# Fitting a minibinder to a MerR family regulator

How does a small protein cover an oily surface that has charges scattered through it? That is the problem posed by this mostly helical site on a MerR family transcriptional regulator from Paracoccaceae. Leucines and phenylalanines lie beside arginines and acidic residues, and a partner that displaces water from one kind risks taking it from the other.

All the structures and outcomes here come from computation, and none from experiment.

Target sequence: MTEYFTESQTIAAVIGLSKARLAAFLNADLITSTPSVQGATFRPVDLSRLALLCDLADNFDLDGDALGVVIGLIDQLHTARFHLFAMAEAIEAEPPDLRQRVGARFVGILAV

Starting binder, 63 residues: MSKIDKEEFFKLLRENEKLFQEVLIAKITGSDSYEEAKRRFKESVEKLKKFIKGIEPIILPRF

The predicted pose of the binder on its target:
Amino acid sequence: MTEYFTESQTIAAVIGLSKARLAAFLNADLITSTPSVQGATFRPVDLSRLALLCDLADNFDLDGDALGVVIGLIDQLHTARFHLFAMAEAIEAEPPDLRQRVGARFVGILAV
Amino acid sequence: MSKIDKEEFFKLLRENEKLFQEVLIAKITGSDSYEEAKRRFKESVEKLKKFIKGIEPIILPRF
């Protein structure tokens, strides 16, 4: 069962988050809300992202453009890991001897 | 001071990267160690979450 959180619930659930801070993140396109008839809502994954943004801002003194750069690079890391896992799944679907040959080559390349 | 231990956090990040690589290698090669590699990686994510709560969706997109 997927649950959506209202703005008020989100602010209450995320340490370091305020209404003003949430508005700033939304205005900077660092977080995307899910529209509803009751206003903006947030998924559990959005709460995790908001926690990450707050933690980065507070613990590493990141704000403005610097925060945007860091979160953008983190997004690219996530995408790269997803693509790597998808490629691994494609290889996994091949017959065992092909899978083993490709795997040995991969390990050999990483050993440099 | 209640700031995080940045040295430990960066150590855990490096360990997380190594463990992700181990998962990929085990998956691609068909190694019997795949389930253990996944378990170690997930434990690494749980350790990182103690430092930065929102990190899990970013570094563990789908297992």

Each design edits the incumbent, the best binder so far, and is compared with it.

## The end of helix 1, and helix 3

Q: Does I28Q/P57S make this a better binder?

A: No, it is predicted to be a far worse one. In the binder's helix 1, I28 nestles among target A88, I91, V102 and F106, while its backbone hydrogen-bonds to target R99. In helix 3, the backbone of P57 bonds to target H78. The edited binder cannot be placed reliably. A polar amide plausibly suits that oily hollow poorly, but losing the rigid proline may also matter.

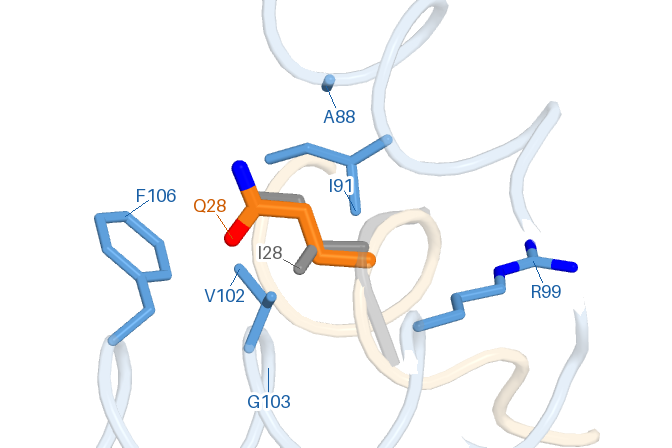
Binder edit I28Q, overlaid on the earlier pose, with the old side chain gray, the new one orange, and target residues including A88, I91, V102 and F106 blue. Only one of the repeated predictions is pictured each time, with dashes for its possible hydrogen bonds; the discussion ignores those that don't recur across predictions.

Q: Does G30K/I58L cost us anything in binding?

A: No cost; predicted binding holds about level, and the incumbent stays. Binder G30, in a loop, only grazes target R99, whereas lysine lies against both E92 and R99. Leucine at 58 keeps isoleucine's contacts with target L52 and I74 and adds a backbone hydrogen bond to H78. Elsewhere, contacts with target F60 are both gained and lost, and one with L110 goes, so the changes may cancel.

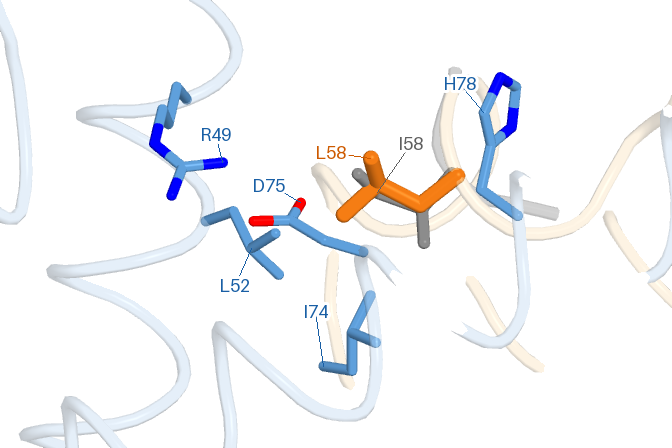
Binder edit I58L beside target L52, I74 and H78.

Q: Is V23A/I28Q affinity-enhancing, affinity-reducing or affinity-neutral?

A: Strongly affinity-reducing, by prediction. Binder V23, in helix 1, has only a glancing contact with target F85 to lose, yet again no dependable bound arrangement emerges. Both designs containing I28Q fare alike, which points toward the loss of hydrophobic isoleucine, although neither tests it alone.

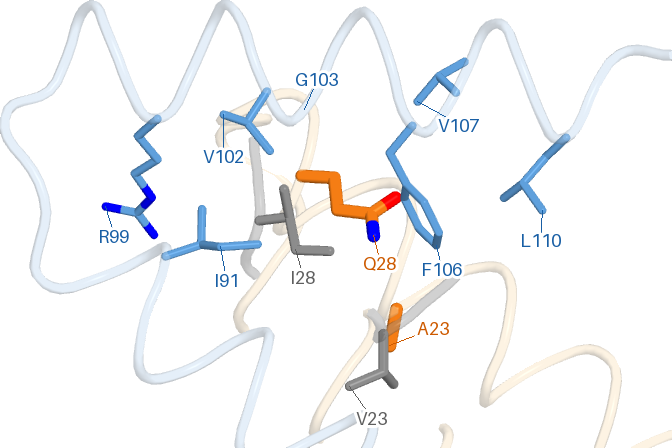
Binder edits V23A/I28Q, overlaid on the earlier pose, with target I91, V102, F106 and L110.

Q: Does I58Y help or hurt?

A: It helps predicted binding, and this design becomes the incumbent. Tyrosine preserves the contacts of helix 3 with target L52 and I74 and extends to R49 and H78. This single edit earns the credit, probably because a broad ring with a polar tip suits a hydrophobic patch with polar edges.

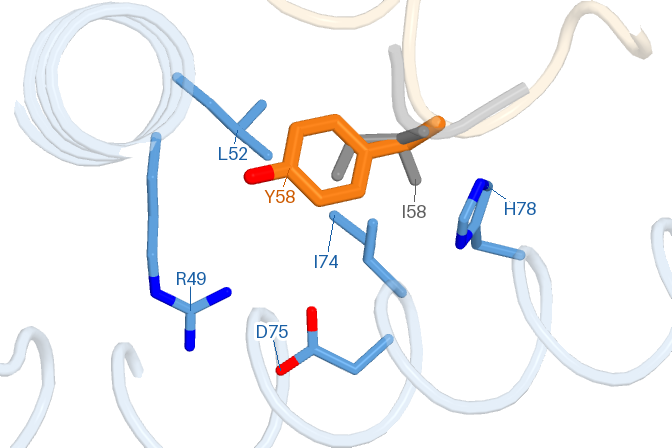
Binder edit I58Y among target R49, L52, I74 and H78.

Q: What does Y58L/I59L do to complex formation?

A: Complex formation is predicted to be disfavoured. Leucine at 58 still meets target L52, I74 and H78 but no longer reaches R49. Its helix 3 neighbour, residue 59, bonds to target R81 through the backbone with either side chain. Losing the tyrosine's reach is therefore the likelier explanation.

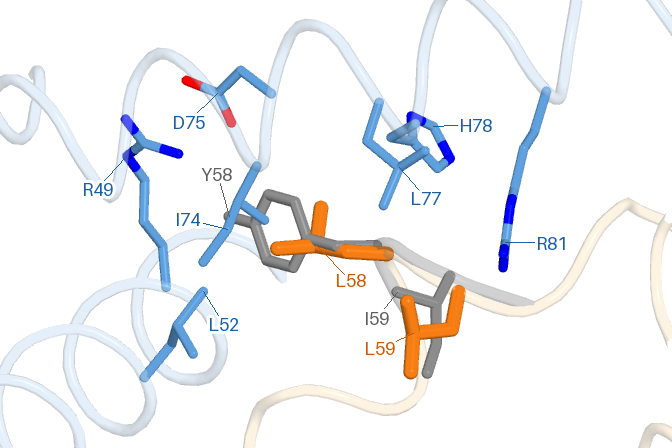
Binder edits Y58L/I59L with target R49, L52, I74, H78 and R81.

## The N-terminus and the surface from target R81 to F85

Q: Suppose we try L24Q. Is it worth it?

A: Probably not; binding is predicted to fall. In helix 1, binder L24 rests against target L84 and F85. Glutamine keeps L84 but trades F85 for A88. Nearby, binder K27 leaves target F85 and gains a salt bridge to E89, and binder Q21 and I25 leave target L110. An amide presumably gets little in return for shedding its water on this nonpolar surface.

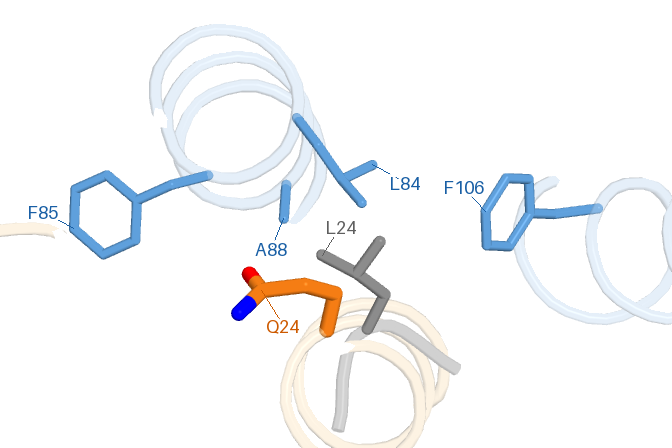
Binder edit L24Q with target L84, F85, A88 and F106.

Q: Does M1Q make this a better binder?

A: No, it is predicted to be much the same, so the incumbent stays. The binder's terminal methionine only brushes target N59, and glutamine finds no lasting partner. There seems to be little interaction here to lose.

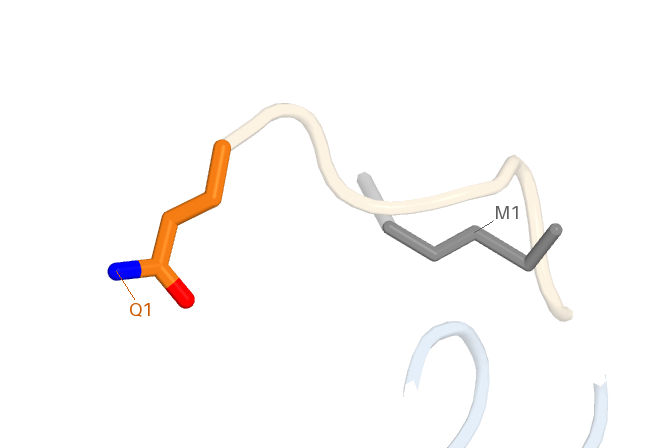
Binder edit M1Q, with the old binder overlaid on the new pose and no target residue near enough to draw.

Q: Does E7K/I59L cost us anything in binding?

A: No, it gains predicted binding, and both edits enter the incumbent. Binder position 7, in helix 1, makes no sustained target contact with either charge, and position 59 keeps its backbone bond to target R81. The changes appear elsewhere: binder L24 reaches target F106, binder R62 meets target F82, and the backbone of binder T29 bonds to target Q100, while binder F51 loses its bond to target N59. The edited residues' own contacts do not explain the gain, and neither edit can claim it alone.

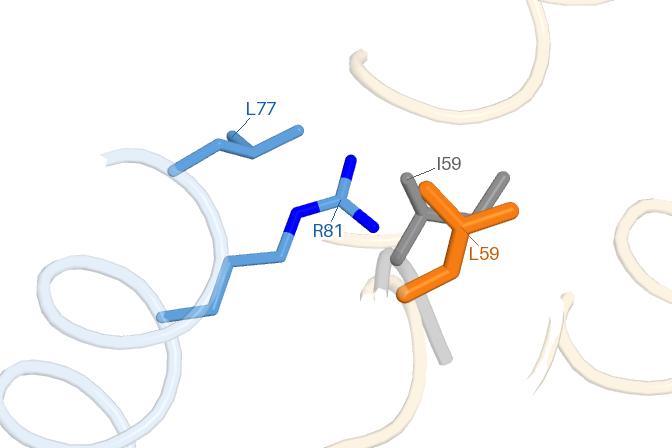
Binder edit I59L near target L77 and R81.

## Helix 1 and the loop leading into it

Q: How would you categorise F10W/K27F: affinity-enhancing, affinity-reducing or affinity-neutral?

A: Affinity-reducing, by a large predicted margin. Binder F10 leans on target F60, a contact that tryptophan fails to keep. Binder K27 lies along target F85, A88, E89 and E92 and pairs its charge with E92. Phenylalanine covers the same residues but cannot form the salt bridge, and the backbone bond to target R99 goes too. New contacts elsewhere, including a salt bridge from binder R62 to target E89, do not make up the difference. Either edit could be responsible.

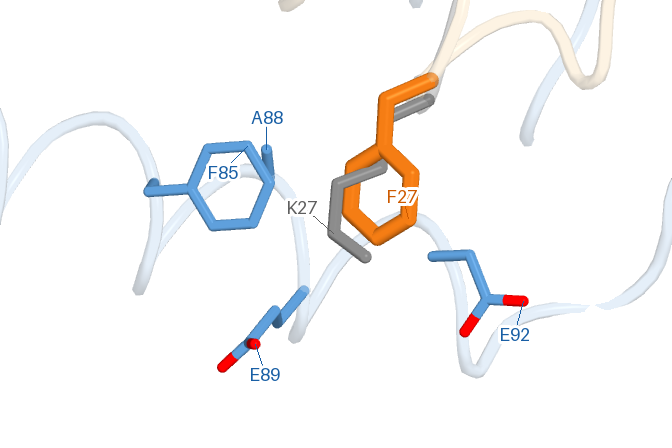
Binder edit K27F against target F85, A88, E89 and E92.

Q: Does K3R/L24E help or hurt?

A: It is predicted to hurt badly. Binder loop position 3 stays peripheral, skimming target N59 and now D61. Glutamate at 24 keeps target L84 but gives up F85 and F106, and the backbones of binder K27 and I28 release target R99. Burying a charge is generally costly, and the result with L24Q also suggests that position 24 is the trouble.

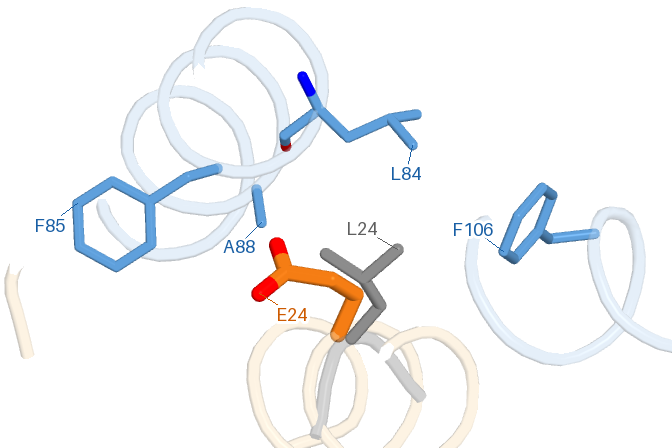
Binder edit L24E with target L84, F85, A88 and F106.

Q: What would you predict for complex formation with M1F?

A: It is predicted to be disfavoured. Neither side chain at the binder's terminus holds on to the target. Binder K6 and F10 lose target F60, while contacts appear with target N59 and I74. G30K/I58L loses those same F60 contacts without a penalty, so the cause remains unclear.

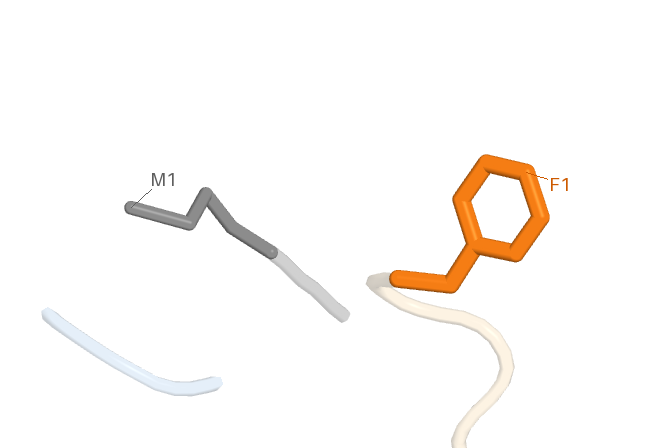
Binder edit M1F, with the old binder overlaid on the new pose and no target residue within drawing distance.

Q: How about E17W/T29Y? Is it worth it?

A: Probably not; weaker binding is expected. In helix 1, binder E17 forms a salt bridge with target R81, whereas tryptophan merely lies against it. Tyrosine at 29 retains threonine's contact with target G103, touches Q100 instead of bonding to it, and hydrogen-bonds to the backbone of G103 and A104. However, binder K27 and I28 lose their backbone bonds to target R99. The lost charge pair, a disturbed helix end, or both may outweigh the additions.

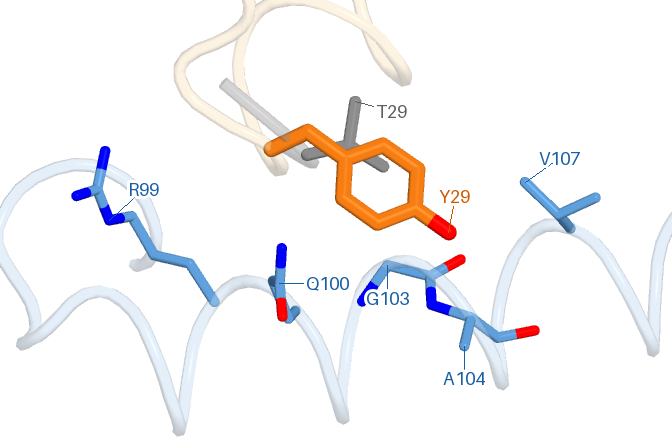
Binder edit T29Y beside target R99, Q100, G103 and A104.

## Around target L52, N59 and R81

Q: Does Y58A/L59I make this a better binder?

A: No, a worse one, as modelled. Binder Y58 hydrogen-bonds to target R49 and covers L52, I74 and H78, which alanine can scarcely reach. Binder residue 59 keeps its backbone bond to target R81, though contacts with Q100 and F82 slip elsewhere. The missing ring is the natural suspect, but the reversal at 59 may contribute.

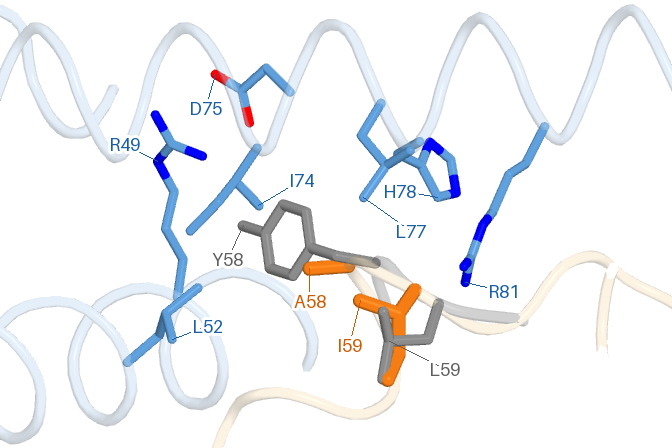
Binder edits Y58A/L59I with target R49, L52, I74, H78 and R81.

Q: Does I4D/P61A cost us anything?

A: Yes, some predicted binding is lost. Both positions lie in binder loops. I4 sits against target N59 and F60, and aspartate holds neither, although binder M1 moves in. Alanine at 61 retains proline's contact with target F85. The cost could come from losing a hydrophobic contact, loosening the C-terminal loop, or both.

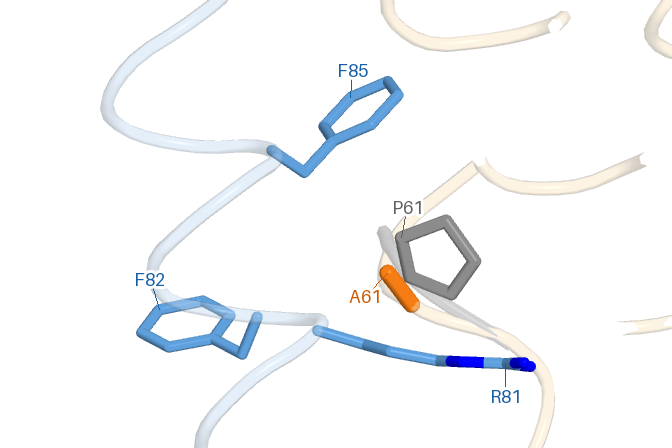
Binder edit P61A near target R81, F82 and F85.

Q: Where does F20R belong: affinity-enhancing, affinity-reducing or affinity-neutral?

A: Affinity-reducing, and the predicted drop is large. In helix 1, the ring of binder F20 lies against target R81 and L84. Arginine loses L84 and brings a positive charge close to R81. Binder N16 also loses its hydrogen bond to that target arginine, and binder L24 and I28 lose target F85 and V102 respectively. Repulsion and poorer hydrophobic cover probably unsettle the helix's fit.

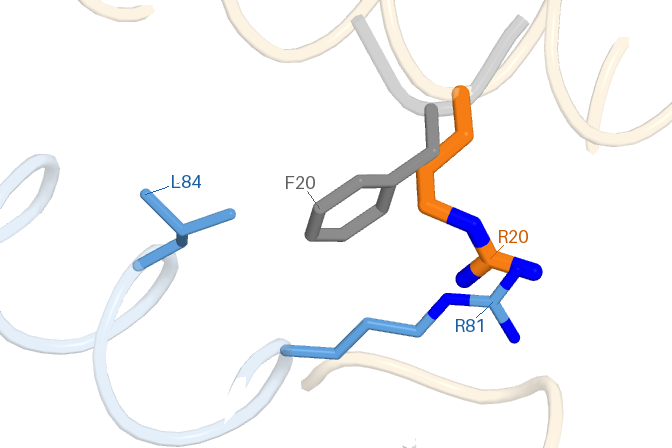
Binder edit F20R beside target R81 and L84.

Q: Does F51M/I52L help or hurt?

A: It is predicted to help, and both edits are kept. In helix 2, binder F51 only grazes target N59, and methionine has no stable contact. In the adjoining loop, leucine keeps isoleucine's contact with target D55 and adds the target's own L52, which binder I55 now touches too. Farther off, binder K3 bonds to the backbone of target D58, while binder L24 loses target F106. A snugger fit around target L52 is a plausible cause, though neither edit is tested alone.

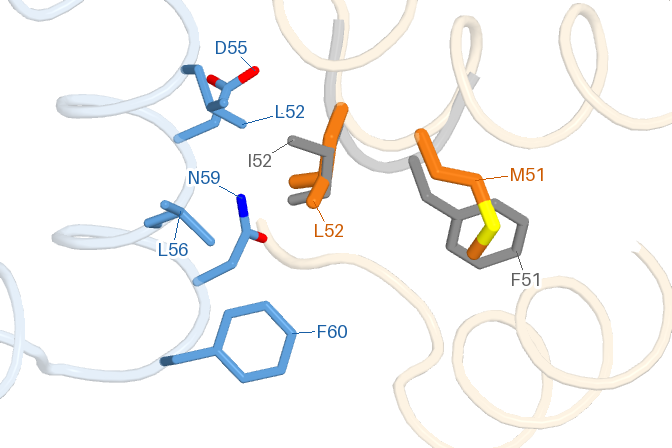
Binder edits F51M/I52L with target L52, D55, N59 and F60.

## The whole interface

The best design overall carries E7K/F51M/I52L/I58Y/I59L. It is predicted to bind far better than the starting binder, and its interface is modelled with confidence.

Final sequence: MSKIDKKEFFKLLRENEKLFQEVLIAKITGSDSYEEAKRRFKESVEKLKKMLKGIEPYLLPRF

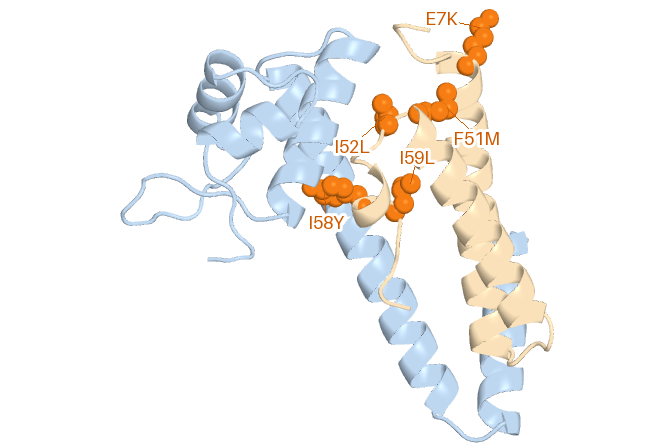
The whole final complex, with the target pale blue, the binder pale orange, and side chains that differ from the start as orange spheres.

So what does this target want? The predictions favour a hydrophobic face on binder helix 1: F20 against target R81 and L84, L24 against target L84 and F85, and probably I28 in the hollow around target I91 and F106. They also appear to favour keeping the salt bridges from binder E17 to target R81 and from binder K27 to target E92, along with the backbone bonds to target R99, though that evidence comes from paired edits.

In helix 3, they favour tyrosine at binder position 58, spanning target R49, L52, I74 and H78. Leucines at binder positions 52 and 59 are favoured together with their companion edits, and nonpolar residues at 4 and 10 seem worth keeping against target F60.

They argue against polar or charged replacements on the hydrophobic face, especially a positive charge at binder position 20, beside target R81. Nor do they reward bulk for its own sake: every design that introduces an aromatic side chain outside position 58 is predicted to bind less well.